The binder covered a patch of helix, strand and loop on the HicB-like antitoxin domain-containing protein of Peptostreptococcus russellii, where charged and nonpolar side chains lie close together.

Target sequence: MNGASRAYPTILKKTESGYSVFVPDLNIEKEGRDIASALSIVKESIKKMVLKCNKEGIKIPYPHSKKFEHNKDDILTLVEINFKDLMS

Starting antibody Fv: VH: QVQLQQSGAEVKKPGESLKISCEASGYTSTLLLIGWVRQMPGKGLEWMGIILIVYSNRRYSPPFQGQVTITADRSITTAYLEWSSLKASDTAMYYCARAELDGVSWLMGPWGQGTLVTVSS VL: DIQMTQSPDSLAVSLGERATINCESSQTLLEDDDEDNYLAWYQQKPGQPPKLLISWASKRESGVPDRFSGSGSGTSFTLTISSLQAEDVAVYYCQQNLHLPLTFGQGTRLEIK

This is the structural model for those sequences.
């Protein structure tokens, strides 16, 4: 078990209206007006998914993706979720 | 786009074992959930259970717990439905479907084409 | 577990007329803070797998004709076909998708009168 936190690789792509954000391990794709809003929206989506899976007894995929298809201008980052705080 | 291909129809006798398959293709995520649904002749849809392919983490509807086994082979992204000893009452159409967990809703689709299982003496 | 009950069991409606199918759940399908209803409708034509028509009680899926609409909230839901076409002959199922185990209504057979 990775301590109380997991960090999911996350890819942001610039779009005409802002940024799309994708979390490969969880197949979550969201959009935001800017980088901060896109990351906030996807972080909330991850939290909701974690809570739902826990409630239903479905194991959450661990951060496992190490290689991603990405373009030169894409932003690669990590979105950290504190599972201890979320589950309490 | 995810596509599901099920194994062909089966004609069996009571007491025989059986394993039918549902192979998934056209996806890129480790989060792949496959559900199984039974439809007895002339009857409605019954949700049997679900499996997360990558970990073989499974949940059953209570009537099916202990009556059938849901398994997976992650190397070929295939889910299975298995009986150790078939009964005539197992005669039914069996569908697999992807269970989407976008947001927090368990939507089912796309569906496999179905596998007809006939169990008679 | 959440029980789903549909009414009627079968329905015969003339072409171009309105068809209405009801679905009731034993527990609310409204999530506390989301205002979203975890209810889906499926259409199953003879010899075919089910097809998702409506999600979130009222959201038409891509490619579903405008004549299909879903309504309702909490424990009571309705599928309406505003002007029945011949290709709408099918069995319709509601399904709660809030909690495992997922559960379907018993189905409503829709026929042309």
């Amino acid at each position: 078990m990775n301590g109380a936190s997991r960090a999911y690789p996350t890819i942001l792509k610039k779009t005409e209206s802002g940024y799309s954000v994708f979390v490969p391990d969880l197949n979550i794709e969201k959009e935001g007006r800017d980088i901060a809003s896109a990351l906030s929206i996807v972080k909330e989506s991850i939290k909701k998914m974690v809570l739902k899976c826990n409630k239903e007894g479905i194991k959450i995929p661990y951060p496992h993706s190490k290689k991603f298809e990405h373009n030169k201008d894409d932003i690669l980052t990590l979105v950290e979720i504190n599972f201890k705080d979320l589950m309490s | 786009q995810v596509q599901l291909q099920q194994s062909g129809a089966e004609v069996k006798k009571p007491g025989e074992s059986l394993k039918i398959s549902c192979e998934a293709s056209g996806y890129t995520s480790t989060l792949l959930l496959i559900g199984w649904v039974r439809q007895m002749p002339g009857k409605g849809l019954e949700w049997m259970g679900i499996i997360l392919i990558v970990y073989s983490n499974r949940r059953y509807s209570p009537p099916f717990q202990g009556q059938v086994t849901i398994t997976a082979d992650r190397s070929i992204t295939t889910a299975y439905l298995e009986w150790s000893s078939l009964k005539a009452s197992d005669t039914a159409m069996y569908y697999c479907a992807r269970a989407e967990l976008d947001g927090v809703s368990w939507l089912m689709g796309p569906w496999g084409q179905g596998t007809l299982v006939t169990v008679s003496s | 577990d959440i029980q789903m009950t549909q009414s009627p069991d079968s329905l015969a409606v003339s072409l171009g007329e309105r068809a209405t199918i009801n679905c009731e759940s034993s527990q609310t399908l409204l999530e506390d803070d989301d205002e979203d209803n975890y209810l889906a409708w499926y259409q199953q034509k003879p010899g075919q797998p089910p097809k998702l028509l409506i999600s979130w009680a009222s959201k038409r899926e891509s490619g579903v004709p405008d004549r299909f609409s879903g309504s309702g909230s909490g424990t009571s839901f309705t599928l309406t076909i505003s002007s029945l076409q011949a290709e709408d002959v099918a069995v319709y199922y509601c399904q709660q998708n809030l909690h495992l185990p997922l559960t379907f209504g018993q189905g409503t057979r829709l026929e042309i009168k």

Binder residues are marked HC (heavy chain) or LC (light chain), and numbering runs sequentially along each chain. All structures and binding effects were computed, and only experiments could confirm them. Each trial modified the baseline, the best design up to that point, and only improvements were carried forward.

## Trial 1: HC L101F + HC D102Y

In CDR-H3, HC Leu101 grazed target Met49 and Cys53, and HC Asp102 grazed target Lys30. With both made aromatic, the target was predicted to be held more weakly. No reliable structure emerged, leaving the cause open.

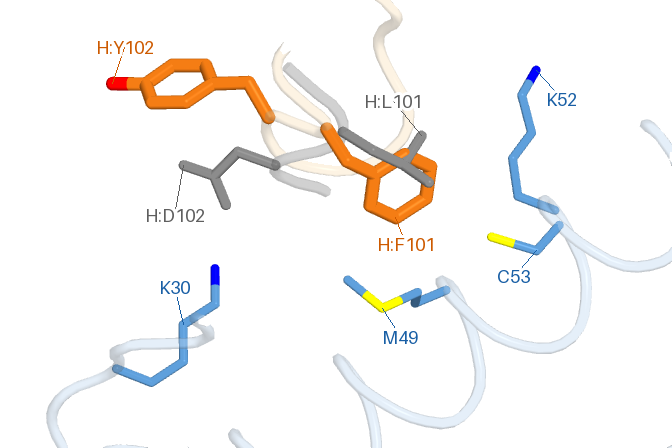
HC L101F + HC D102Y near target Lys30, Met49 and Cys53, with old side chains gray, new ones orange and target residues blue. Here and below, any dashes link polar atoms that lie close in one sampled model; the text goes by what most predictions agree on, which may be fewer bonds.

## Trial 2: HC R59K

HC Arg59 in CDR-H2 hydrogen-bonded to the backbone of target Glu56. With lysine in place, the binder roughly matched the baseline in the predictions. Lysine only brushed target Glu56, Gly57 and Ile58, suggesting that the bond was dispensable.

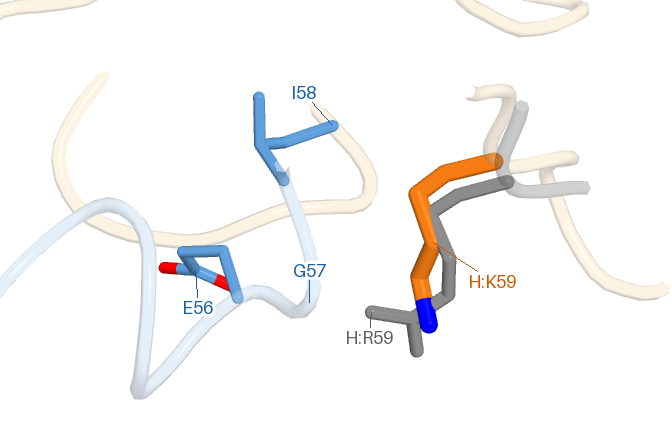
HC R59K beside target Glu56, Gly57 and Ile58.

## Trial 3: LC K59S

LC Lys59 in CDR-L2 had no consistent contact with the target. When the binder carried serine there, its computed affinity held about steady. Serine also stayed out of contact, which probably explains the indifference.

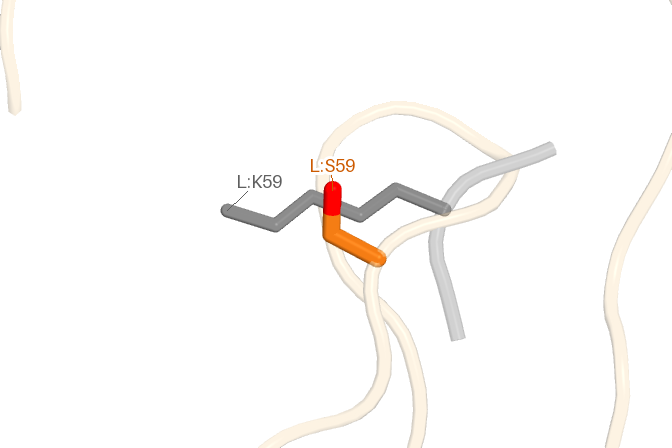
LC K59S, with no target residue near enough to draw.

## Trial 4: HC L33R + HC L101F

HC Leu33 in CDR-H1 lightly touched target Ile58, as HC Leu101 did target Met49 and Cys53. The mutant was predicted to hold the target far more weakly and could not be placed reliably. A charge beside isoleucine may have been costly, although neither mutation was tested alone.

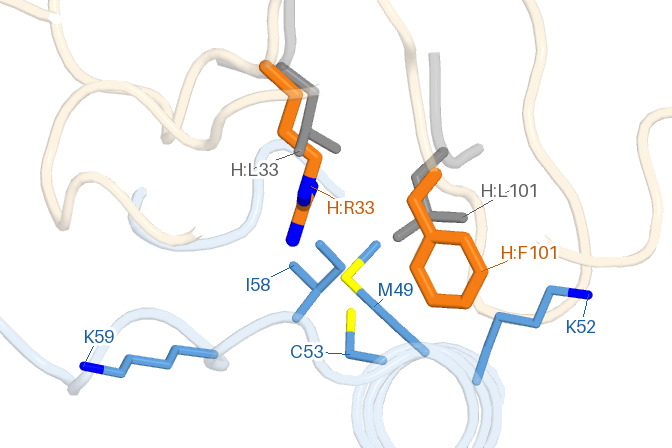
HC L33R + HC L101F, laid onto the earlier design's pose, near target Met49, Cys53 and Ile58.

## Trial 5: HC W106Q

HC Trp106 in CDR-H3 rested against target Lys52 and Glu56. With glutamine in place, the binder fell far below the baseline in the predictions. Its pose was uncertain, but a small polar amide probably could not replace the broad packing face of the indole ring.

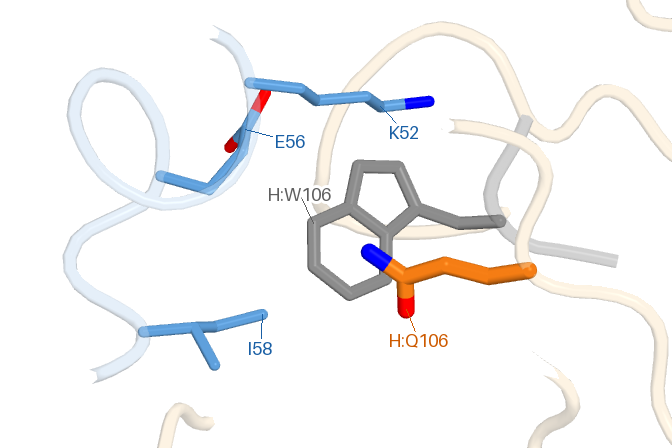
HC W106Q beside target Lys52, Glu56 and Ile58.

## Trial 6: LC L100F

LC Leu100 in CDR-L3 lay against target Glu56 and hydrogen-bonded to it through its own backbone. With phenylalanine there, predicted affinity rose, and the mutation joined the baseline. The ring kept those contacts and reached target Ile58, while HC Trp106 gained packing against target Cys53 and Ile58. The larger side chain seemingly completed a hydrophobic cluster.

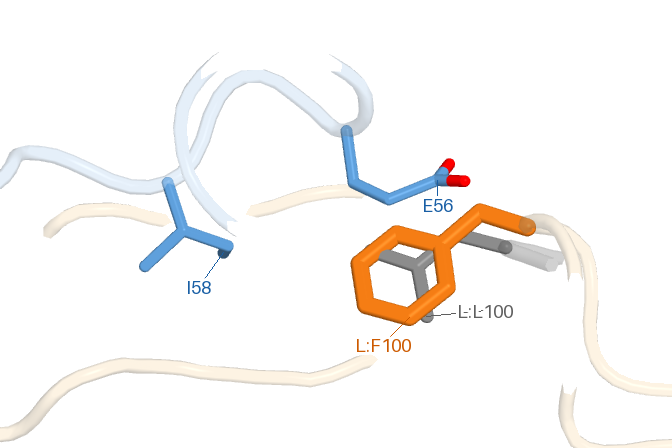
LC L100F beside target Glu56 and Ile58.

## Trial 7: HC G103D + LC D33E

HC Gly103 in CDR-H3 skimmed target Lys48, and LC Asp33 in CDR-L1 made no lasting contact. The mutant was predicted to hold the target more tightly, and both mutations were kept. The backbone of HC Asp103 hydrogen-bonded to target Lys48, LC Glu33 grazed target Leu51, and LC Tyr38 gained a hydrogen bond to target Lys52. An added acid plausibly suited this lysine-rich surface, but either mutation could have been responsible.

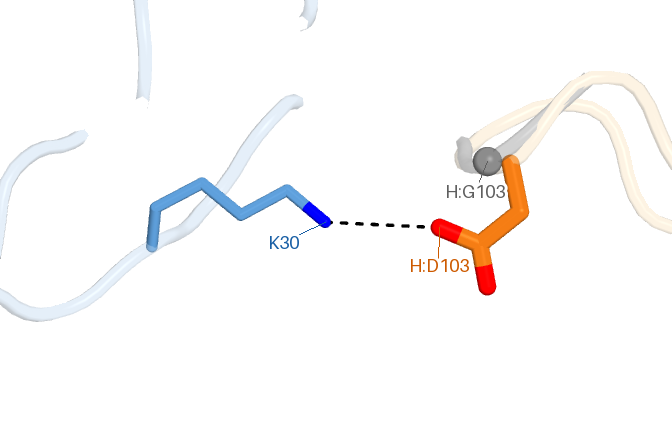
HC G103D near target Lys30.

## Trial 8: HC Y55V + HC R59N

In CDR-H2, HC Tyr55 packed against target Lys59 and Pro61, and HC Arg59 bonded to the backbone of target Glu56. With both replaced, the binder was predicted to underperform the baseline. Asparagine preserved the bond, but valine only brushed target Lys59. Packing also disappeared between HC Trp106 and target Ile58, and between LC His99 and target Lys55. Since HC position 59 had tolerated lysine, the missing ring was the likelier cause.

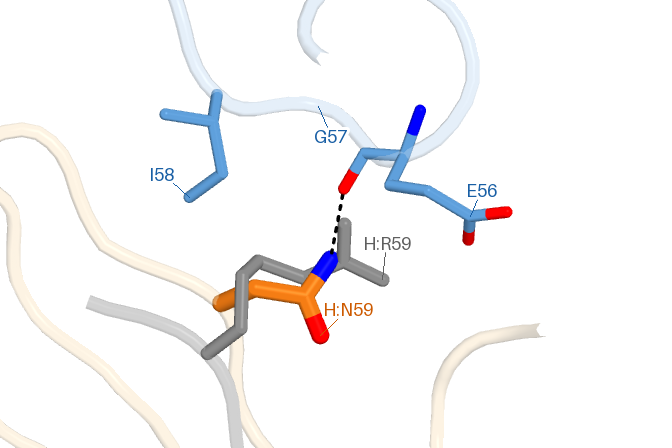
HC R59N beside target Glu56, Gly57 and Ile58.

## Trial 9: HC A99T + LC F100L

HC Ala99 in CDR-H3 had no regular target contact, whereas LC Phe100 met target Glu56 and Ile58. When the binder carried these mutations, its computed affinity fell sharply. Threonine stayed out of contact, and leucine no longer reached target Ile58. Target Lys52 lost its bonds to LC Glu31 and LC Tyr38, although the heavy chain gained contacts elsewhere. Undoing LC L100F probably hurt, and threonine may have added to the cost.

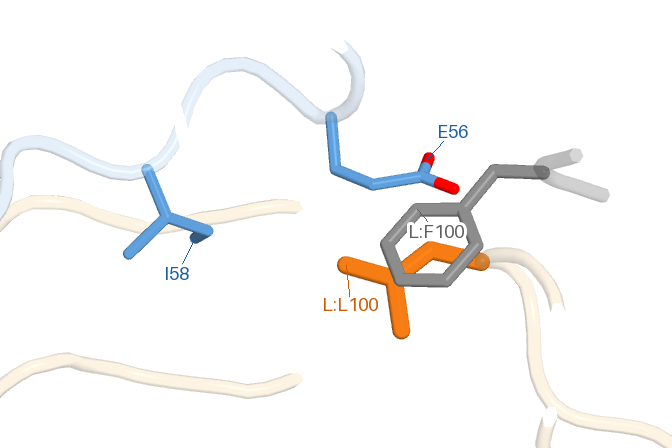
LC F100L beside target Glu56 and Ile58.

## Trial 10: HC L31V + HC D103Y

HC Leu31 in CDR-H1 sat against target Leu26 and Pro61, and the backbone of HC Asp103 bonded to target Lys48. With the pair adopted, the predicted hold on the target was far weaker. Valine kept both partners, while tyrosine traded the bond for packing against target Ser45, Lys48 and Met49. The contacts did not clearly explain so large a loss, though removing an acid near lysines may have contributed.

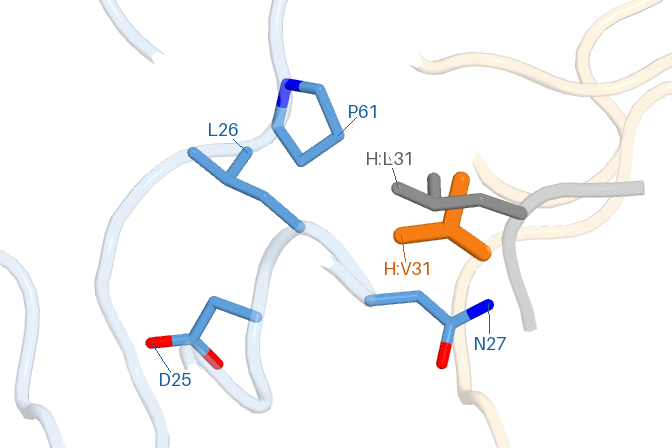
HC L31V near target Leu26 and Pro61.

## Trial 11: HC L31R + HC D102Q

HC Leu31 covered target Leu26 and Pro61, and HC Asp102 now grazed target Asn27 and Met49. With these mutations in place, the binder trailed far behind the baseline in the predictions. Arginine and glutamine hydrogen-bonded to the target backbone at Pro24 and Glu29, respectively, but the leucine's packing vanished. The polar bonds apparently could not repay the loss of nonpolar contact, negative charge or both.

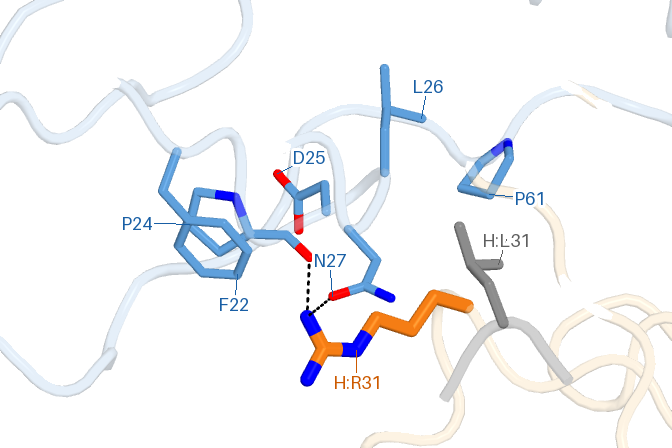
HC L31R near target Pro24, Leu26 and Pro61.

## Trial 12: LC H99R

LC His99 in CDR-L3 leaned on target Lys55 and hydrogen-bonded to target Glu56. With arginine there, expected affinity was about unchanged. Both contacts gave way to a positive charge close to target Lys55, so the position appeared forgiving.

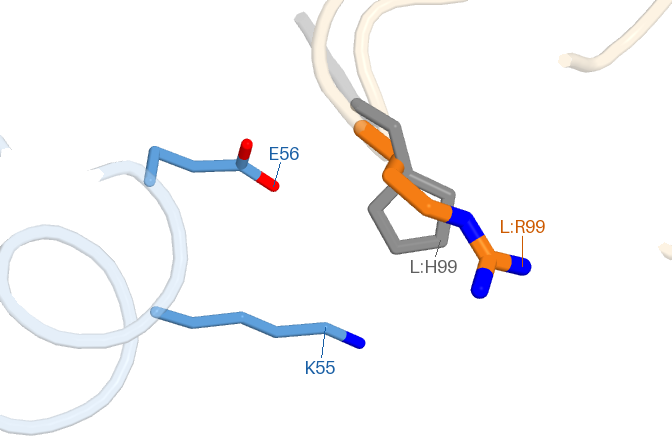
LC H99R beside target Lys55 and Glu56.

## Trial 13: LC D34S + LC F100H

LC Asp34 in CDR-L1 formed a salt bridge with target Lys48, and LC Phe100 packed against target Glu56 and Ile58. The mutant was predicted to hold the target far more weakly, and it yielded no dependable structure. Losing the charge, making the ring more polar, or both could have been responsible.

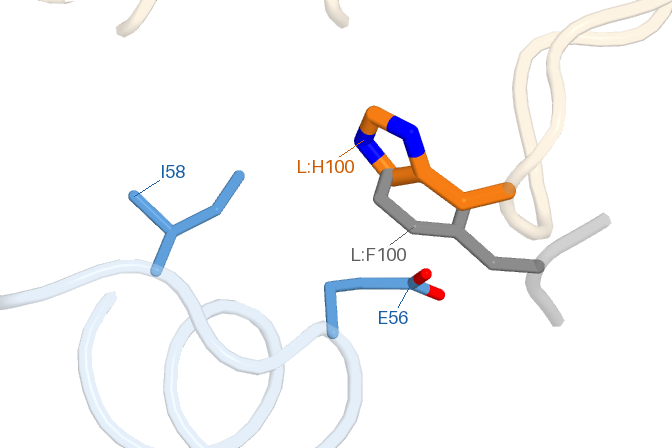
LC F100H beside target Glu56 and Ile58.

## Trial 14: HC S29E + HC D103R

HC Ser29 in CDR-H1 touched and hydrogen-bonded to target Asn27, and HC Asp103 made its backbone bond to target Lys48. With both replaced, the binder was predicted to underperform the baseline. Both bonds were lost, with glutamate still against target Asn27 and arginine skimming target Lys30 and Lys48. Reversing the charge near these lysines was plausibly unfavorable.

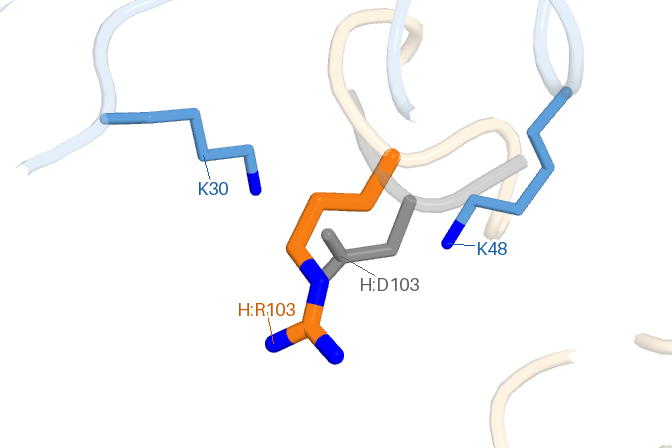
HC D103R near target Lys30 and Lys48.

## Trial 15: HC L101I + HC V104F

In CDR-H3, HC Leu101 grazed target Met49 and Cys53, and HC Val104 rested on target Lys48, Met49 and Lys52. When the binder carried both mutations, its modelled affinity fell. Yet isoleucine packed more closely against the same partners, and phenylalanine added target Ser45, so the contacts did not explain the decline.

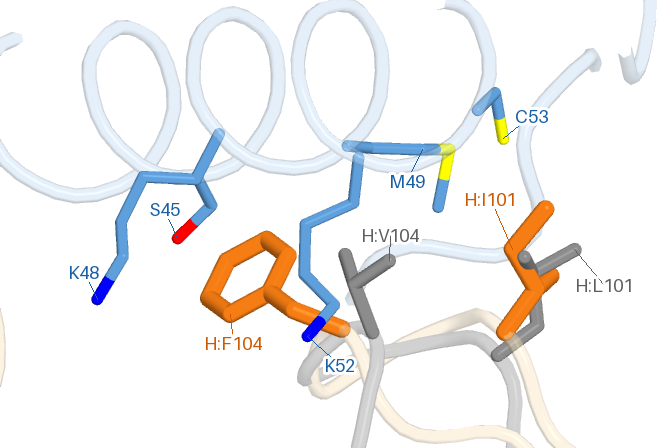
HC L101I + HC V104F near target Ser45, Lys48, Met49, Lys52 and Cys53.

## Trial 16: HC S29G + HC N57Y

HC Ser29 engaged target Asn27. HC Asn57 in CDR-H2 hydrogen-bonded to the target backbone at Gly57 and Lys59 and lay against target Ile58 and Lys59. With these mutations adopted, the predicted hold was far weaker, and the pose was unresolved. Tyrosine probably could not reproduce the compact amide's bonds, and glycine may have loosened CDR-H1.

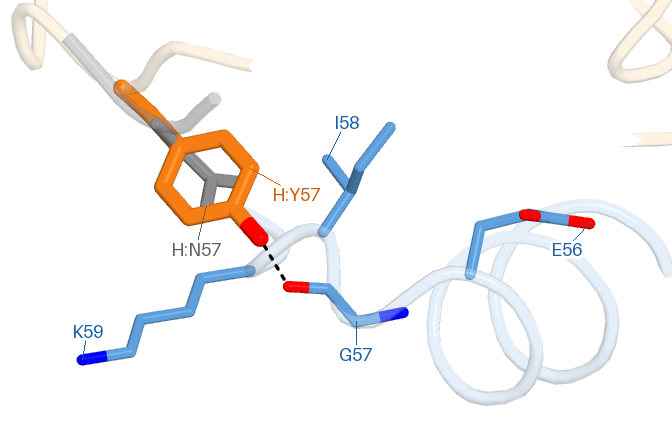
HC N57Y beside target Gly57, Ile58 and Lys59.

## Trial 17: HC V104A

HC Val104 contacted target Lys48, Met49 and Lys52. With alanine in place, the binder was predicted to roughly match the baseline. Alanine retained only target Lys52, and LC His99 lost its hydrogen bond. However, HC Asp102 formed a salt bridge with target Lys30 and joined HC Asp103 in bonding to target Ser45, perhaps compensating.

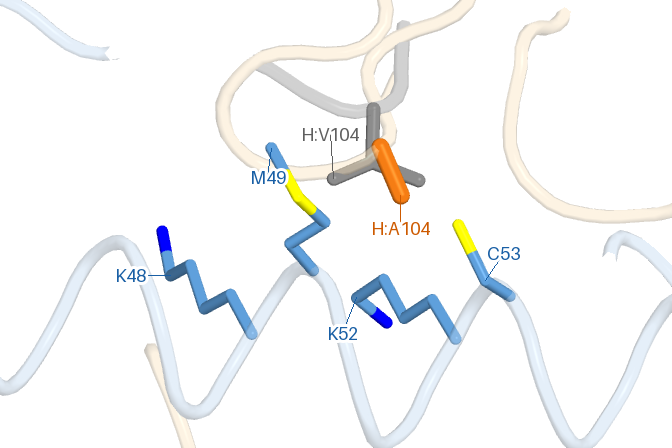
HC V104A near target Lys48, Met49 and Lys52.

## Trial 18: HC T30P + LC D36N

Neither HC Thr30 in CDR-H1 nor LC Asp36 in CDR-L1 consistently touched the target in the baseline. With both mutated, predicted affinity rose, and the pair was kept. Proline nestled against target Asp25, Pro61 and His64, while asparagine remained out of contact. HC Ser29 gained bonds to the target backbone at Pro24 and Asp25, and HC Tyr27 met target Asn27, although HC Val104 lost its packing. Proline was the likelier contributor, perhaps by also stiffening the loop, but it was not tested alone.

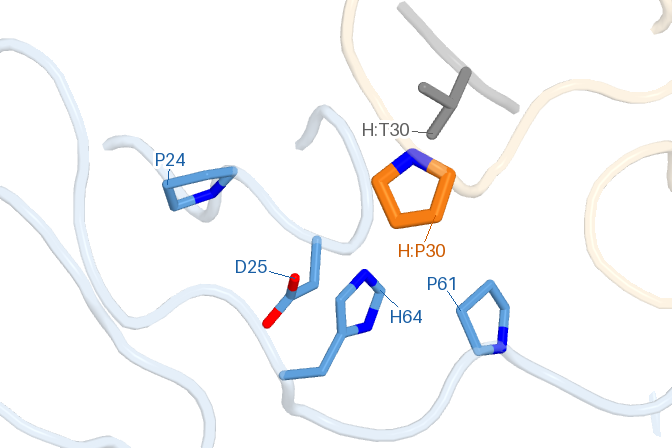
HC T30P near target Pro24, Asp25, Pro61 and His64.

## The resulting design

The best design combined HC T30P + HC G103D + LC D33E + LC D36N + LC L100F and was predicted to bind far better than the starting Fv.

Final sequence: VH: QVQLQQSGAEVKKPGESLKISCEASGYTSPLLLIGWVRQMPGKGLEWMGIILIVYSNRRYSPPFQGQVTITADRSITTAYLEWSSLKASDTAMYYCARAELDDVSWLMGPWGQGTLVTVSS VL: DIQMTQSPDSLAVSLGERATINCESSQTLLEDEDENNYLAWYQQKPGQPPKLLISWASKRESGVPDRFSGSGSGTSFTLTISSLQAEDVAVYYCQQNLHFPLTFGQGTRLEIK

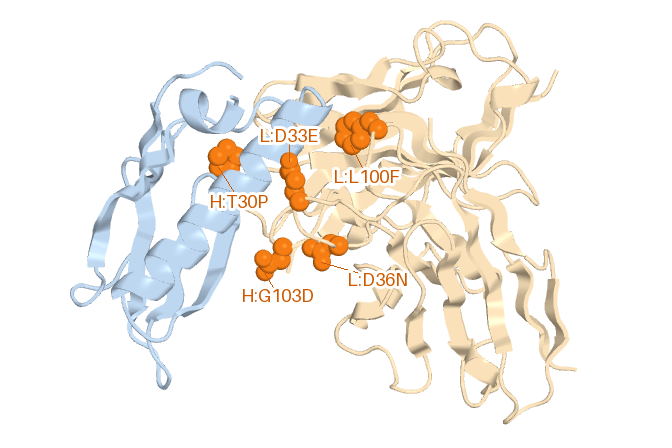
The final complex, with the target pale blue, the binder pale orange and the mutated side chains as orange spheres.

The predictions favored large, hydrophobic aromatic rings at HC 106 and LC 100, packed around target Glu56 and Ile58, and single mutations supported both. Paired mutations gave less direct support for Pro30, Leu31 and Tyr55 of the HC around target Pro61, for HC Asn57 bonding to the target backbone, and for acids at HC 102, HC 103 and LC 34 near target Lys30 and Lys48. HC 59, HC 104, LC 59 and LC 99 each tolerated a substitution.

Against this target, the predictions argued for avoiding smaller or more polar replacements for the key rings, arginine at HC 31, 33 or 103, and added aromatic bulk at HC 101 to 104, even where it created more contact.